Biochemist: The target is a DUF3293 domain-containing protein from Deinococcus.

Target sequence: MSTERRDELRAVFLAASYGTARERLGLSRTAVGAAPPSWAQGGETWAILTAWNPGAAQRDRAANETDQRRLELRVIWEGQAFLHGVNGEGEWAEPSLIVLGASWTQARDWAAEFEQAAALWGQGARAALVWPGTDGPAAEDRCWTVPLWPVPDNLDRV

Starting minibinder: PREDLSPEERRAVDRIYERLEEYVKQTDGKNKFIVRLYQVLRERRVNDLGVLRVALDMVEAGLRAQ

Structural biologist: All structures and binding effects here come from computation, not measurement.

Biochemist: Does the binder swap A55I give better predicted affinity than the starting design has?

Structural biologist: No, far poorer. Ala55, on the binder's third helix, rests against the target's Leu73, and with isoleucine no reliable complex emerges. The spot probably lacks room for a branched side chain.

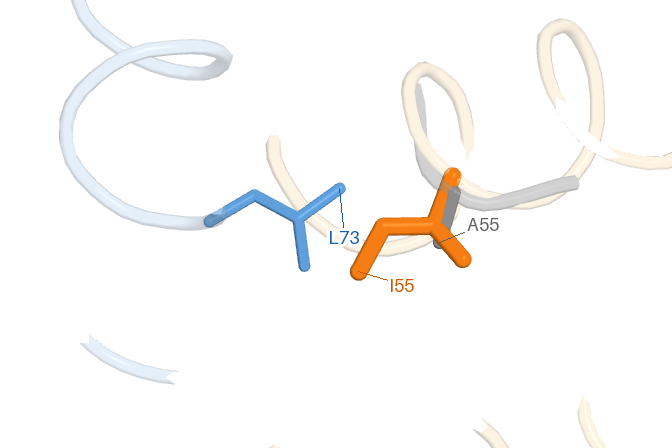
A55I overlaid on the earlier pose by target Leu73, with the old side chain gray, the new one orange and target residues blue. These views use one predicted model apiece and draw its polar contacts as dashes; a bond that most other predictions lack is treated as absent in the text.

Biochemist: Your verdict on L37F with R44I: tighter, looser or the same?

Structural biologist: Much looser, as modelled. On the binder's second helix, Leu37 packs against target Leu73 and Trp77, while Arg44 hydrogen-bonds to the backbone of target Gln80. The variant has no convincing placement, and either swap could be responsible.

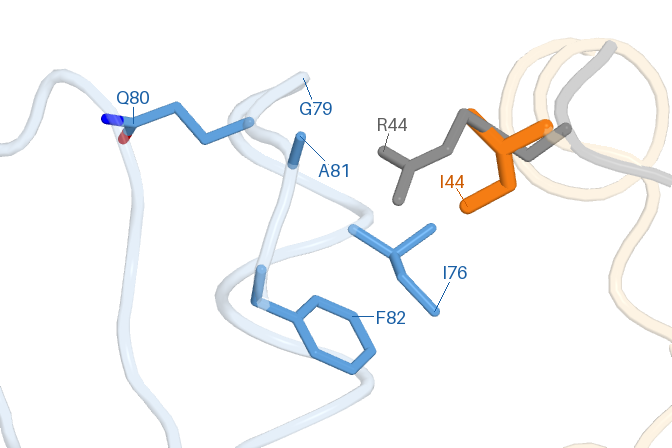
R44I overlaid on the earlier pose, with target Ile76, Gly79, Gln80, Ala81 and Phe82.

Biochemist: Does R36K reduce predicted affinity?

Structural biologist: No, it seems to rise sharply. The binder's Arg36, in helix two, lies against target Trp77 and hydrogen-bonds to its backbone. Lysine gives up that bond but keeps the packing, and binder Val40 gains contact with target Ile76. Perhaps the slimmer side chain lets the helix settle better. This becomes the incumbent.

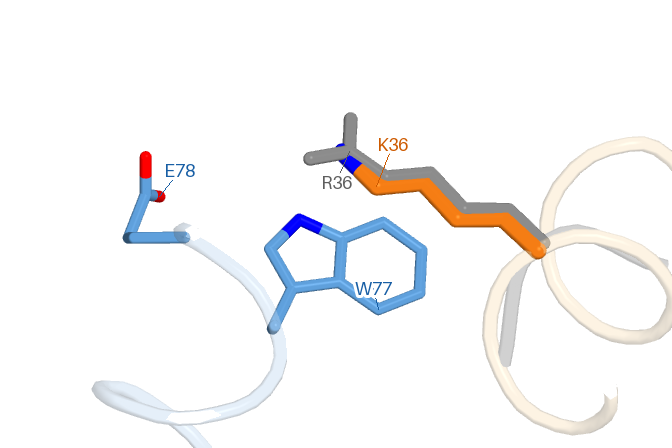
R36K beside target Trp77 and Glu78.

Biochemist: Is D57E a predicted improvement over that incumbent?

Structural biologist: No, it's a step backward. Neither acid at this position in the binder's third helix holds a steady target contact. Elsewhere, binder Val54 gains packing on target Arg69, and binder Met58 on target Leu73, so the contacts don't explain the loss.

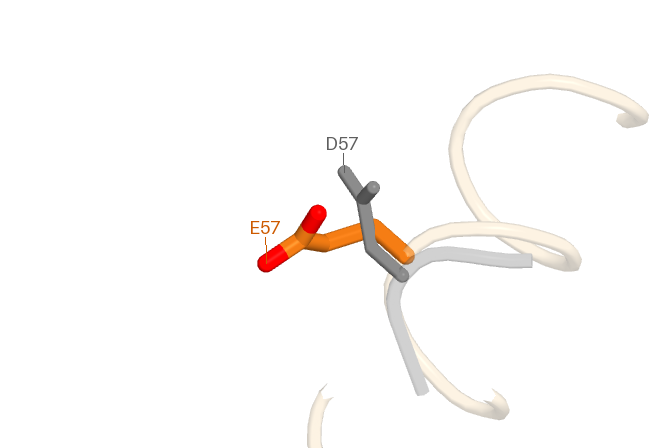
D57E, with no target residue near enough to show.

Biochemist: Would you call F33V better, worse or a tie?

Structural biologist: Worse, by prediction. Phe33, in the binder's second helix, packs against target Trp77. Valine still reaches it, but presumably covers less of the broad indole than an aromatic ring does.

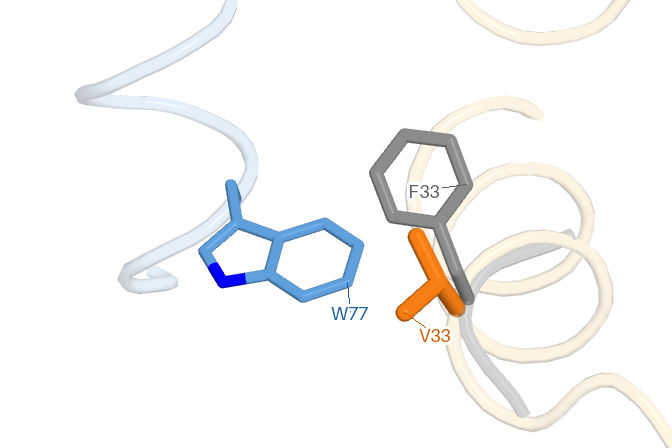
F33V against target Trp77.

Biochemist: Do Q39N and M58E together give better computed affinity than the incumbent has?

Structural biologist: Yes, far better. Binder position 39, in helix two, has no steady target contact either way. In helix three, Met58 only grazes target Leu73, whereas Glu58 forms salt bridges with target Arg70 and Arg74. That charge pairing is a plausible explanation, though the swaps aren't tested separately. Both join Lys36 in the new incumbent.

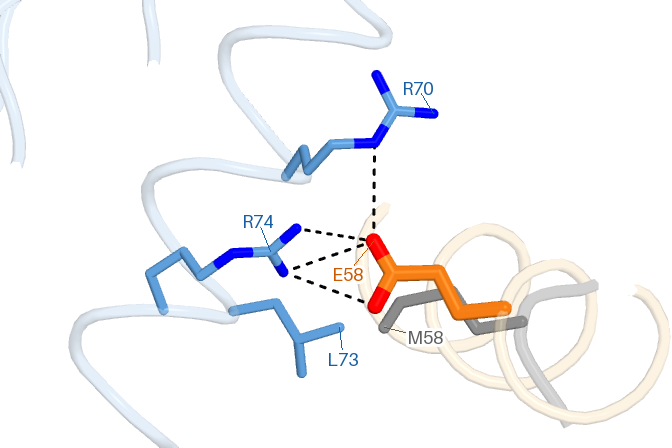
M58E with target Arg70, Leu73 and Arg74.

Biochemist: And V54Y: tighter, looser or the same?

Structural biologist: Much looser in the prediction. Val54, in the binder's third helix, packs against target Arg70, whose side chain offers a nonpolar stem. With tyrosine there is no dependable binding mode, possibly because the ring is too large to fit between the helices.

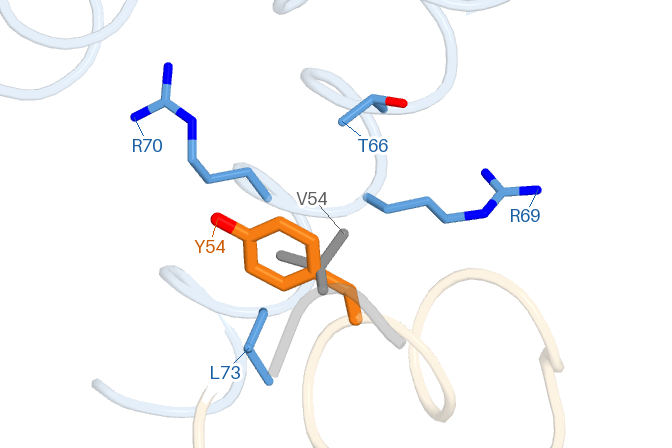
V54Y with target Thr66, Arg69, Arg70 and Leu73.

Biochemist: Does R44A lower the expected affinity?

Structural biologist: No, it seems steady. In the incumbent, binder Arg44 packs on target Ile76 and hydrogen-bonds to the Gln80 backbone in a target loop. Alanine loses both contacts at little apparent cost, suggesting they are dispensable. With no gain, the incumbent keeps arginine.

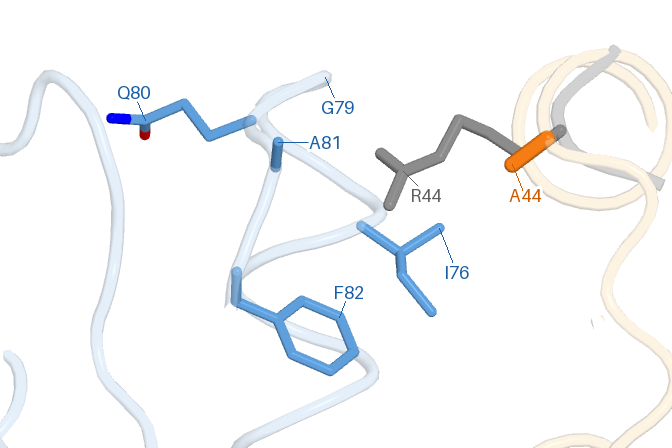
R44A near target Ile76, Gly79, Gln80, Ala81 and Phe82.

Biochemist: Is R44V an improvement, then?

Structural biologist: No, it's a predicted step back. Valine loses the bond to target Gln80 and only brushes Ile76. Lost contacts can't be the whole story, since alanine loses them too. Valine branches close to the backbone, which may suit the binder's helix less well than arginine or alanine does.

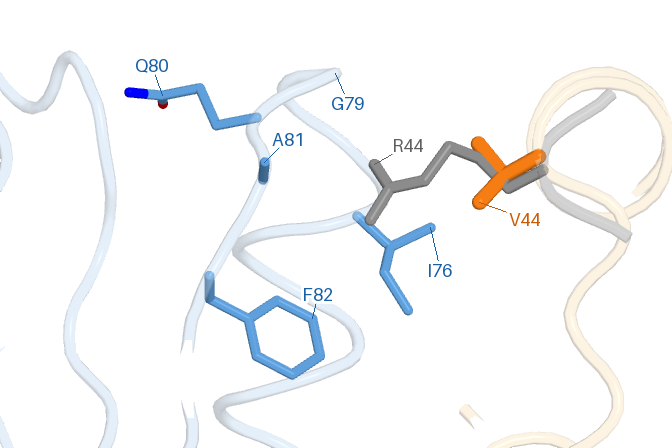
R44V near target Ile76, Gly79, Gln80, Ala81 and Phe82.

Biochemist: Better, worse or a tie for D48F with V54M?

Structural biologist: Far worse, as computed. Asp48, in a binder loop, forms a salt bridge with target Arg69 while sitting near the like-charged Glu72, and binder Val54 packs on target Arg70. The variant removes that charge and enlarges both side chains. No credible complex results, and I can't apportion the blame.

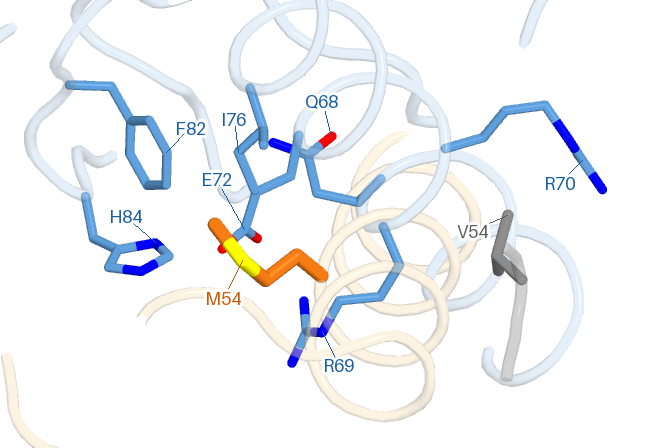
V54M overlaid on the earlier pose, with target Gln68, Arg69, Arg70, Glu72, Ile76, Phe82 and His84.

Biochemist: Does F33M with K36E beat the incumbent's predicted affinity?

Structural biologist: No, it falls far short. Binder Phe33 and Lys36 both lie against target Trp77. Met33 keeps contact, but Glu36 has no steady partner. An acid is a poor match for an electron-rich indole face, and methionine lacks a ring, so both may contribute.

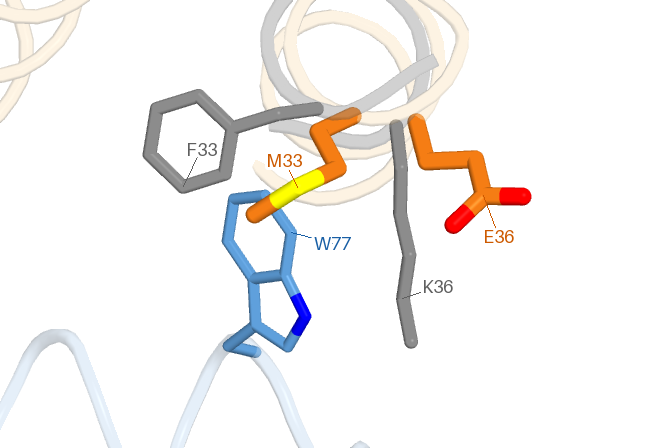
F33M and K36E by target Trp77.

Biochemist: What's the verdict on V40S?

Structural biologist: Looser, the prediction says. In the binder's second helix, valine and serine alike only skim target Ile76 and Trp77. However, binder Val51 loses its packing on target Leu73. A small polar residue may support this hydrophobic patch less well.

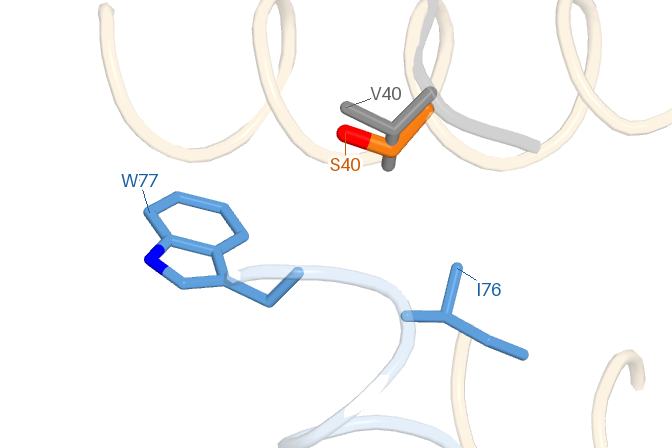
V40S near target Ile76 and Trp77.

Biochemist: Does L37I reduce modelled affinity?

Structural biologist: Yes, it seems to drop. Binder Leu37 spans target Leu73 and Trp77, while isoleucine reaches only Trp77. Binder Val51 also loses hold of Leu73. The two side chains are isomers, so shape appears to matter beyond hydrophobicity.

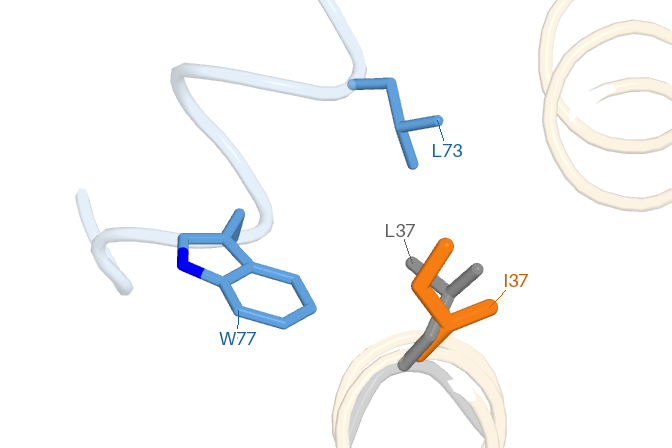
L37I with target Leu73 and Trp77.

Biochemist: Is D57E an improvement on the present incumbent, which carries Asn39 and Glu58?

Structural biologist: Yes, this time it's a predicted improvement. Binder Asp57 has no steady partner, while the longer glutamate just reaches target Arg70. The same swap lost earlier, so its value seems to depend on context, perhaps on neighboring Glu58, though so faint a contact explains little. Glu57 enters the incumbent.

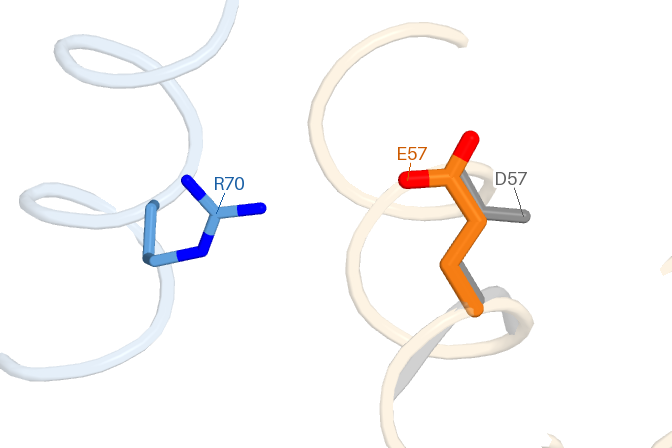
D57E near target Arg70.

Biochemist: How would you tag R10K with N47S: better, worse or tie?

Structural biologist: Worse, as predicted. Binder position 10 is in the first helix and 47 is in a loop, and neither steadily touches the target before or after. Binder Asp48 even gains packing and a salt bridge with target Arg69, a pairing the incumbent no longer holds. The contacts don't account for this result.

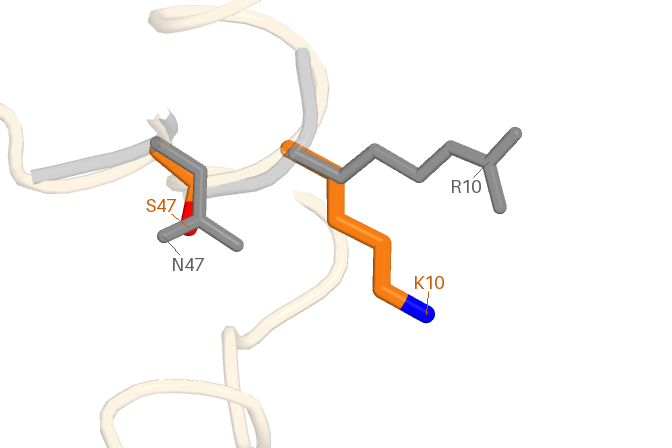
R10K and N47S, with no target residue close enough to appear.

Biochemist: Does F33Y with V54I give better affinity than the incumbent has?

Structural biologist: No, far poorer in the model. Binder Tyr33 still packs on target Trp77, and binder Ile54 touches target Thr66 and Arg69 as well as Arg70. Binder Asp48 regains its packing and salt bridge with Arg69, but binder Leu37 loses target Leu73. Added bulk may shift the helices off that leucine, though neither swap can be singled out.

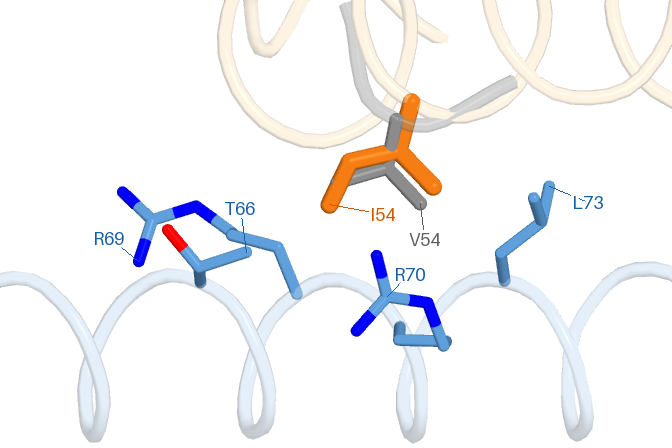
V54I with target Thr66, Arg69, Arg70 and Leu73.

Biochemist: Tighter, looser or the same for D48P with V54A?

Structural biologist: Predicted to be much looser, with no trustworthy placement. In the incumbent, binder Asp48 sits near target Glu72, and binder Val54 packs on target Arg70. Proline removes a like charge but constrains the loop, while alanine offers less packing surface. Either could be costly.

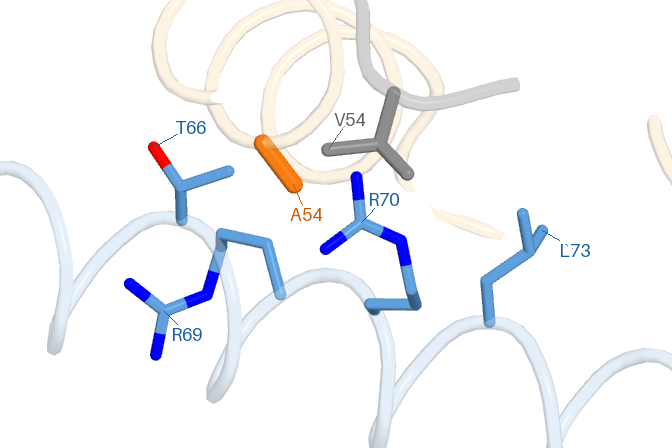
V54A overlaid on the earlier pose, with target Thr66, Arg69, Arg70 and Leu73.

Biochemist: Does L37F on its own reduce predicted affinity?

Structural biologist: Yes, it seems to fall steeply. Binder Leu37 fits against target Leu73 and Trp77, and phenylalanine leaves no reliable complex, even with Arg44 retained. Taken with the isoleucine result, this suggests a site closely matched to leucine's size and shape.

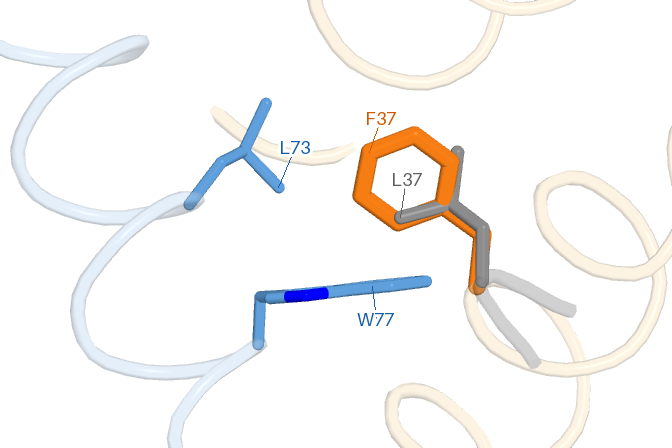
L37F with target Leu73 and Trp77.

Biochemist: Which design is best overall?

Structural biologist: The one carrying R36K, Q39N, D57E and M58E. It is predicted to bind far better than the start, with a confidently modelled interface.

Final sequence: PREDLSPEERRAVDRIYERLEEYVKQTDGKNKFIVKLYNVLRERRVNDLGVLRVALEEVEAGLRAQ

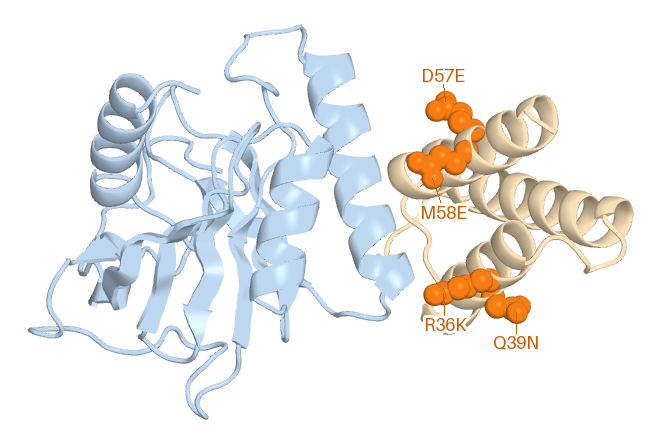
The whole final complex, with the target pale blue, the binder pale orange and side chains that differ from the start as orange spheres.

Biochemist: So what does this target want from a binder?

Structural biologist: The predictions favor closely fitted nonpolar side chains along the target helix bearing Leu73, Ile76 and Trp77. For Trp77, that means binder Phe33 and Leu37, joined by lysine rather than arginine at 36. Binder Leu37, Val51 and a small Ala55 meet Leu73. Binder Val46 covers Ile76, with valine preferred to serine nearby at 40, and binder Val54 rests on target Arg70.

They also favor acid facing the target's Arg70 and Arg74: the best design has salt bridges from binder Glu58, and Glu57 helps in that setting. Binder Arg44 can give way to alanine, though valine does worse, and the salt bridge from binder Asp48 to target Arg69 appears optional.

They disfavor extra bulk at binder positions 37, 54 and 55, isoleucine at 37 and valine at 33. Every variant that replaces Val54 fares far worse, although only tyrosine is tested alone. Above all, avoid trading away the fit around the target's Leu73 and Trp77 for extra contacts elsewhere.